# Minibinder variants against an MmcQ/YjbR family protein

A histidine on one of the target's helices, touched by both binding helices of the starting design, is the landmark of this site. The target is a bacterial DNA-binding protein of the MmcQ/YjbR family, and the design is a 66-residue minibinder. All structures and outcomes here are computed, and none has been checked by experiment.

Target sequence: MPTNNFPFDLVRKLAMTLPNVVEGTVHGAPSWKLNGKLLACQAVHKSAEPNSLLVKMSPADRKQLLSAEPDTYYVTEHYANASVILVRLDQINSKALKSLLKTSWLFLSEE

Starting binder: HLTKRERKIARLSPGRQRVLAKFFEEDQREAVEERRREDPGALNTPEARRAFLDRFEEDFYEILLN

Co-folded model of the target and the binder:
Amino acid sequence: MPTNNFPFDLVRKLAMTLPNVVEGTVHGAPSWKLNGKLLACQAVHKSAEPNSLLVKMSPADRKQLLSAEPDTYYVTEHYANASVILVRLDQINSKALKSLLKTSWLFLSEE
Amino acid sequence: HLTKRERKIARLSPGRQRVLAKFFEEDQREAVEERRREDPGALNTPEARRAFLDRFEEDFYEILLN
Repeated sequence: MPTNNFPFDLVRKLAMTLPNVVEGTVHGAPSWKLNGKLLACQAVHKSAEPNSLLVKMSPADRKQLLSAEPDTYYVTEHYANASVILVRLDQINSKALKSLLKTSWLFLSEE
Repeated sequence: HLTKRERKIARLSPGRQRVLAKFFEEDQREAVEERRREDPGALNTPEARRAFLDRFEEDFYEILLN
């Protein structure tokens, strides 16, 4: 069964440990918001690979992550001009995922 | 009367505004086609269609603008 949501269950667990994060939906898929601002969601656009997480991220942090871990992180033309990064959930461990969500949380807190 | 979203869009370069509008039109068309494929009767009333399109628009800009 290719679409049980086990990777997104881990995302939920980790995101819900962050202060003031609320779960919702975006385009019918799971999302997590901080004070009304999108922090992360399951990526469902056709340009995204299966099992991708979309995470709000500063352009500078995105550039660094794309350079450092290109097998884990990517962006498509559709998202290039947004402050987001795409994550291949089958290529990231839970420690790195928690750190990424914290970075996004801090980014949104400073906006 | 410009909304908060319309003000954000207006501050983008003309090139980014055009790309964003192009993506909106493409993504909206595909979302409608997918919704009708999944549930052929879902959008048969003006009210259902408007509700779907309003939610699509909100979700689109939350990802690509906010």

That histidine is the target's His78. Each variant is built on the current lead, the best design so far, and compared with it. Swaps always refer to the binder.

## E30D

Glu30, on binder helix 2, rests against target Lys46 and forms a salt bridge with it. With E30D, predicted binding improves, and this variant becomes the current lead. Asp30 keeps the salt bridge but loses the packing, so the contacts do not explain the gain.

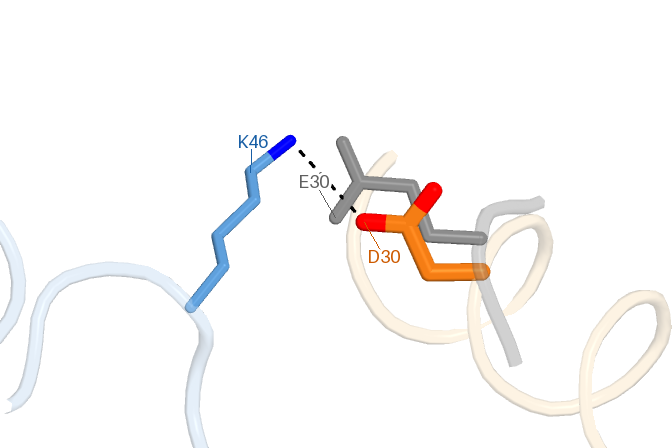
E30D beside target Lys46, with the old side chain gray, the new one orange and the target blue. Each close-up shows one of several predicted models, with close polar atoms joined by dashes; the text counts only contacts that most of the models share.

## F23W/R55L/E62Q

Binder Phe23, on helix 2, lies against target His78. On helix 3, Arg55 hydrogen-bonds to target Thr25, while Glu62 touches target Leu38, bonds to its backbone and uses its own backbone to bond to target Lys56. Together the swaps probably leave the binder binding far less tightly. No reliable pose emerges, and no single swap can be blamed.

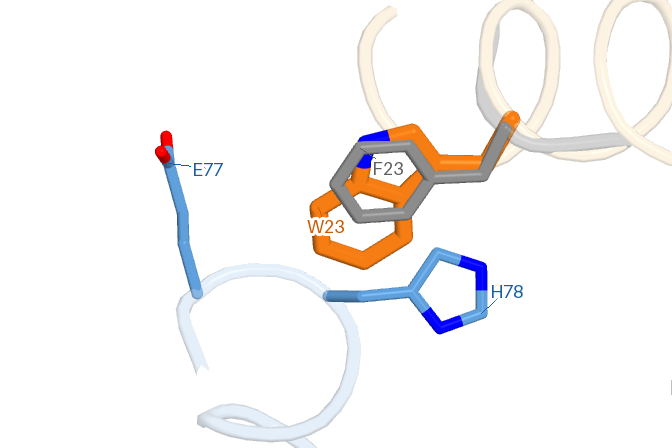
F23W near target Glu77 and His78, overlaid on the earlier pose.

## E62Q

Alone, this swap removes the charge from binder Glu62, beside target Leu38. It may render the binder far weaker than the current lead. The model cannot place the variant convincingly, so there are no contacts to explain why such a modest change costs so much.

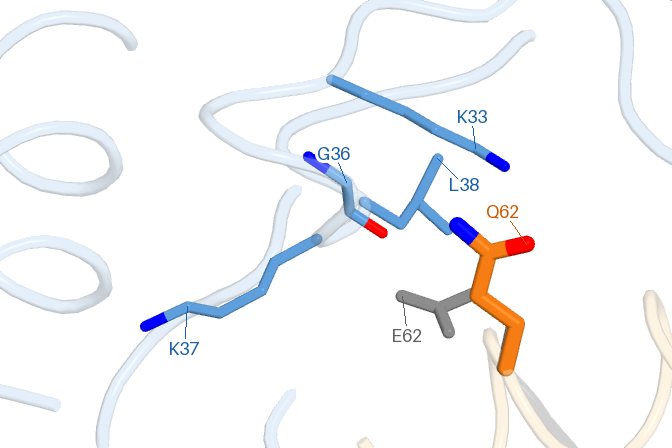
E62Q among target Lys33, Gly36, Lys37 and Leu38, overlaid on the earlier pose.

## D30G

Binder Asp30 holds the salt bridge to target Lys46. Incorporating D30G is predicted to reduce affinity sharply, and the pose becomes uncertain. Glycine cannot pair with a lysine and tends to destabilize helices, either of which could be responsible.

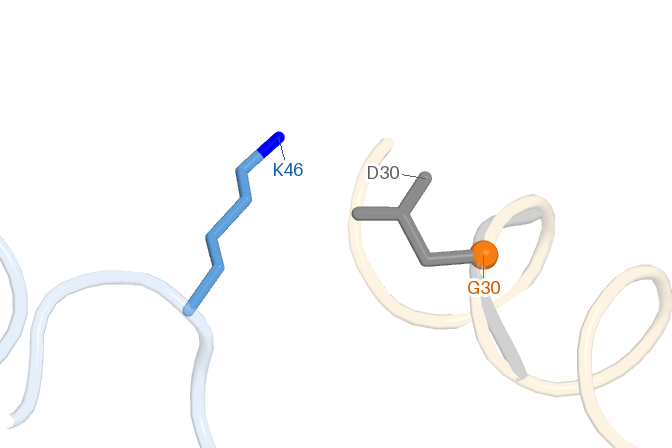
D30G beside target Lys46, overlaid on the earlier pose.

## V19Q/G41N/E62Q

Binder Val19 on helix 2 and Gly41 in a loop make no lasting target contact, while Glu62 meets target Leu38 and Lys56. This variant's modelled grip is tighter than before, and all three swaps carry forward.

Gln19 hydrogen-bonds to target Asn81, and binder Asn41 still has no steady partner. Gln62 gives up target Leu38, bonds to the backbone of target Gly36 and keeps the Lys56 link. Since E62Q alone fared badly, its companions apparently change its effect. The Gln19 bond is a plausible contributor, but it is not tested separately.

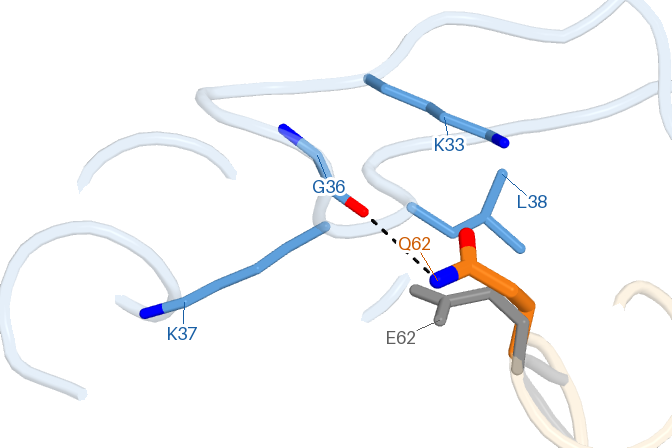
E62Q among target Lys33, Gly36, Lys37 and Leu38.

## F23L/D27Q/D59M

On helix 2, binder Phe23 touches target His78, and Asp27 hydrogen-bonds to target His45 and His78. On helix 3, Asp59 lies against target Val26 and His27 and bonds to the latter's backbone. The binder bearing these swaps is predicted to stick far worse than the current lead, with no dependable pose. Losing two short hydrogen-bond acceptors is a possible cause.

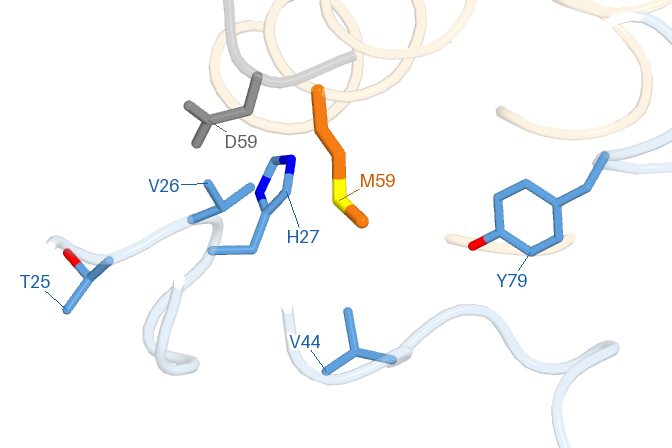
D59M near target Thr25, Val26, His27 and Tyr79.

## F23L

Here only binder Phe23, the ring against target His78, changes. Binding would probably be about the same, and the lead stays. Leu23 just grazes the histidine, so the ring seems dispensable. That shifts suspicion for the previous result toward D27Q, D59M or the combination.

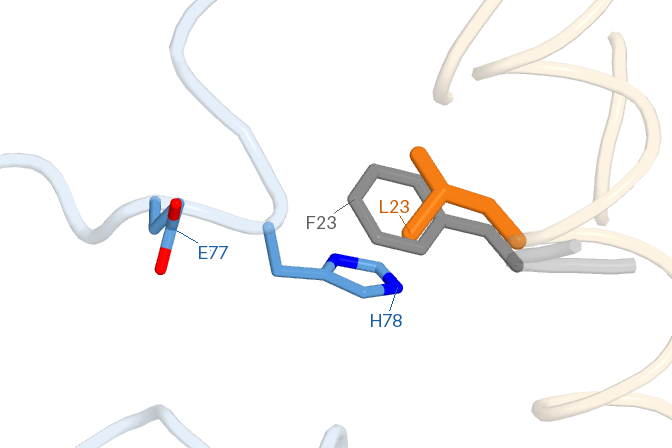
F23L near target Glu77 and His78.

## R16L

Binder Arg16, on helix 2, rests on target Asn81 and hydrogen-bonds to its backbone. R16L probably leaves the binder binding much less tightly, and no trustworthy pose is found. Leucine is shorter and has no side-chain donor, so it likely cannot hold this target loop.

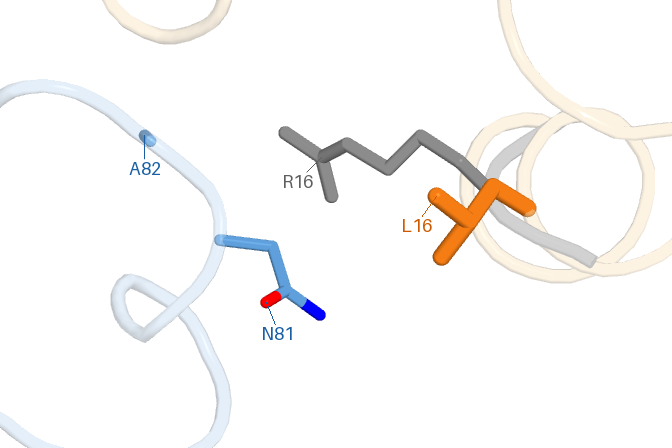
R16L near target Asn81 and Ala82, overlaid on the earlier pose.

## F23I/R55W/I63V

Binder Phe23 touches target His78, and Arg55 bonds to target Thr25. Ile63, on helix 3, sits among target Val26, Leu38, Leu54 and Tyr79, with its backbone bonded to target Lys56. These swaps may make the binder far weaker.

Ile23 still touches target His78. Trp55 trades the Thr25 bonds for contact with target His27, and the smaller Val63 no longer reaches target Val26 or Leu54. Lost hydrogen bonding and a less filled hydrophobic patch could both contribute.

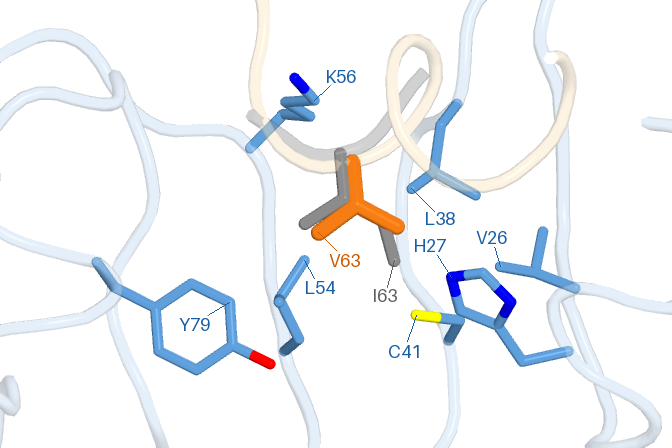
I63V among target Val26, Leu38, Leu54, Lys56 and Tyr79.

## L64Q

Binder Leu64, at the end of helix 3, leans on target His78 and Tyr79. Incorporating L64Q is predicted to boost affinity, and the variant becomes the current lead. Gln64 hydrogen-bonds to the backbone of target His78, and the backbone of binder Leu65 gains a bond to target Lys56. This spot seems better served by an amide that can satisfy the target backbone than by nonpolar contact alone.

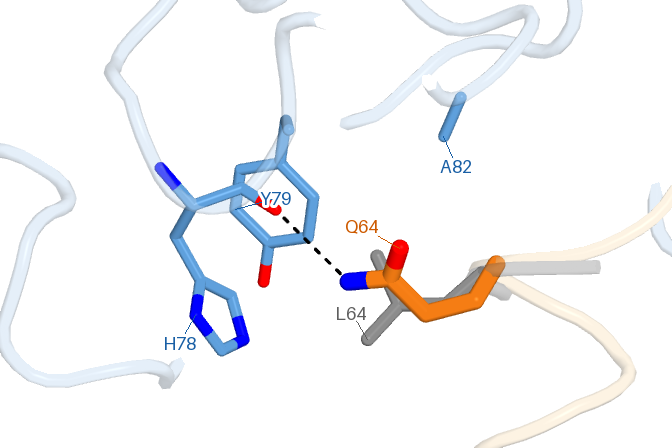
L64Q near target His78, Tyr79 and Ala82.

## F23L/D59K/L65R

Binder Phe23 touches target His78, Asp59 meets target Val26 and His27, and Leu65, in the tail, bonds through its backbone to target Lys56. The variant's predicted grip is far looser than before, and its placement is unresolved. F23L was tolerated earlier, which points toward the new positive charges. Lys59 cannot accept a hydrogen bond as aspartate does, and Arg65 may be repelled by target Lys56.

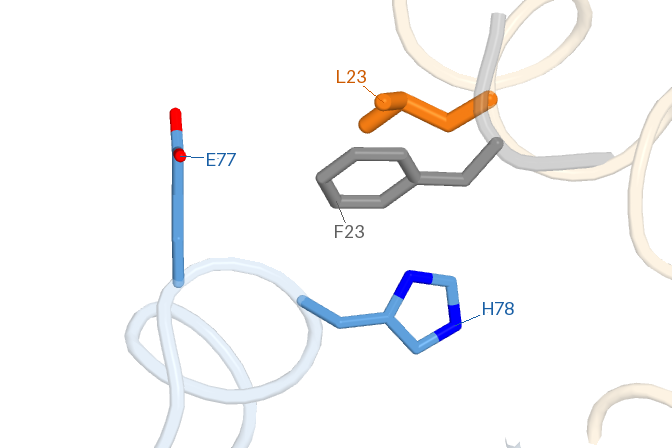
F23L near target Glu77 and His78, overlaid on the earlier pose.

## Q62E

Binder Gln62 now touches target Leu38 and bonds to the backbones of target Gly36 and Leu38. The binder bearing Q62E is expected to stick about as well as the current lead, which is retained. Glu62 loses the Gly36 bond but keeps Leu38, and binder Asn66 replaces Leu65 in bonding to target Lys56. Charge at position 62 seems to matter little in this background, although it mattered earlier.

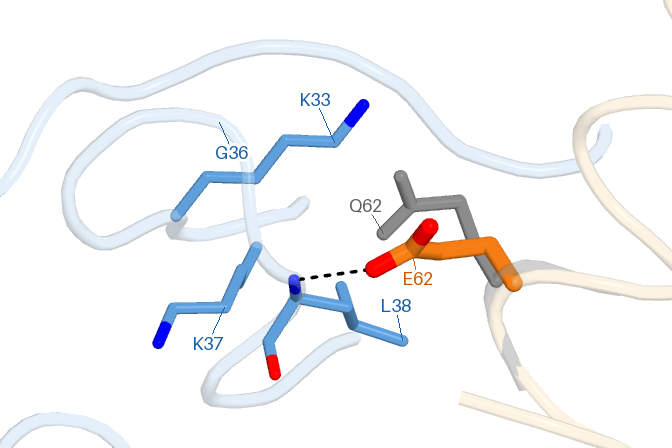
Q62E among target Lys33, Gly36, Lys37 and Leu38.

## I63L

Binder Ile63 fills the patch of target Val26, Leu38, Leu54 and Tyr79. With I63L, binding would probably be essentially unchanged, and the swap is not kept. Leu63 loses target Tyr79 but holds the rest. Binder Asp27 and Gln64 gain contact with target His78, while Gln62 no longer rests on target Leu38. Equal nonpolar bulk appears to be enough.

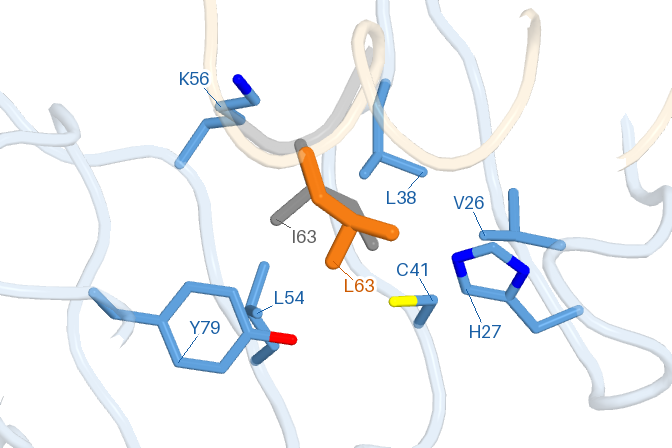
I63L among target Val26, Leu38, Leu54, Lys56 and Tyr79.

## R16F

This swap puts a ring in place of binder Arg16, the partner of target Asn81. It probably leaves the binder binding far less tightly, with no credible pose. As with leucine, the likely problem is the missing hydrogen-bond donor, for which bulk does not compensate.

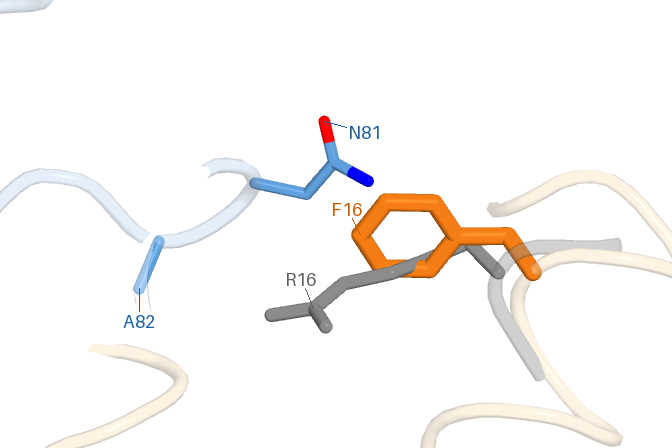
R16F near target Asn81 and Ala82, overlaid on the earlier pose.

## F56N/F60L/Q62E

On helix 3, binder Phe56 lies against target His27, Phe60 brushes it, and Gln62 meets target Gly36 and Leu38. The swaps may render the binder much weaker than the current lead.

Asn56 still touches target His27 and adds a hydrogen bond, Leu60 loses contact, and Glu62 keeps only its backbone link to target Lys56. Q62E alone was neutral, so losing one or both rings is the likelier cause, perhaps because they also support the binder's fold.

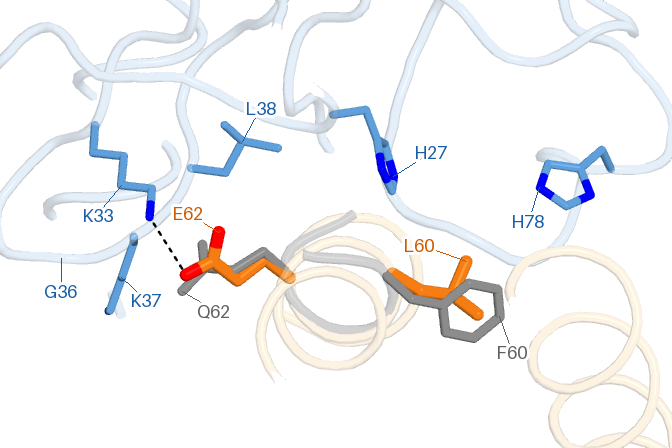
Q62E and F60L, with target His27, Gly36, Leu38 and His78.

## D30E

Binder Asp30 pairs with target Lys46. Restoring glutamate is predicted to leave affinity about the same, so aspartate stays. Glu30 keeps the salt bridge and regains the packing. Aspartate's earlier advantage does not recur, suggesting that the charge matters more than the length.

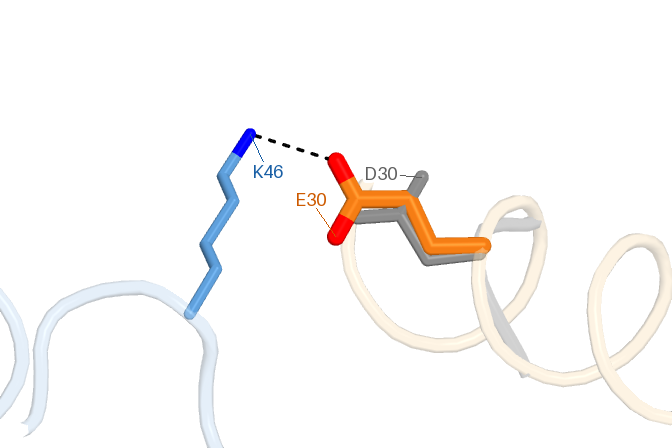
D30E beside target Lys46.

## I63N

Binder Ile63 is surrounded by target Val26, Leu38, Leu54 and Tyr79. The I63N variant's computed grip is far looser than before, and no convincing pose remains. A polar amide is probably costly to bury in a patch that accepts isoleucine or leucine.

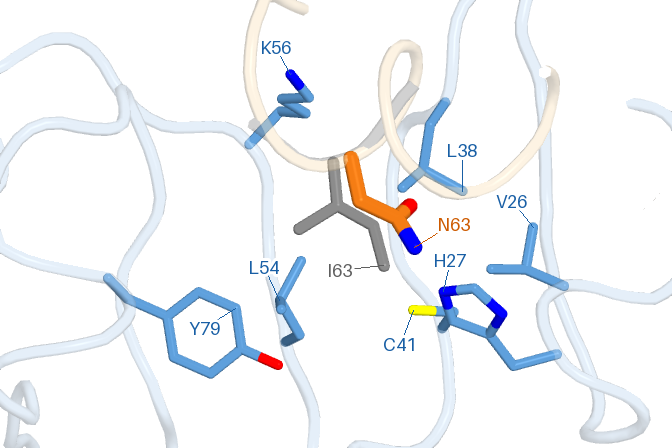
I63N among target Val26, Leu38, Leu54, Lys56 and Tyr79, overlaid on the earlier pose.

## The final design

The best design carries V19Q/E30D/G41N/E62Q/L64Q. It is predicted to bind far better than the start, and its interface is modelled with confidence.

Final binder: HLTKRERKIARLSPGRQRQLAKFFEEDQRDAVEERRREDPNALNTPEARRAFLDRFEEDFYQIQLN

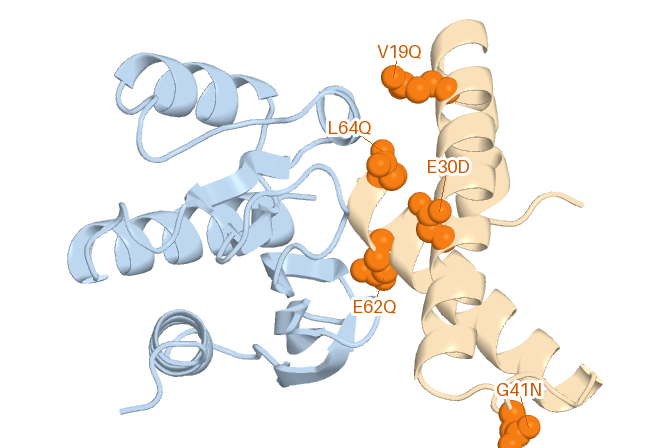
The final complex, with the target pale blue, the binder pale orange and side chains that differ from the start as orange spheres.

## What this target wants

The predictions favor a hydrophobic anchor surrounded by polar contacts. Binder position 63 suits isoleucine or leucine against target Val26, Leu38 and Leu54. Arg16 suits the backbone of target Asn81, an acid at 30 pairs with target Lys46, and Gln64 bonds to the backbone of target His78. Position 23 tolerates leucine, and 62 takes glutamine or glutamate once Gln19 and Asn41 are present.

Evidence for binder Gln19, Asp27, Arg55, Phe56, Asp59 and Phe60 comes only from combined swaps, but it favors keeping them. The predictions argue against leucine or phenylalanine at 16, glycine at 30 and asparagine at 63, and less certainly against added positive charge at 59 and 65.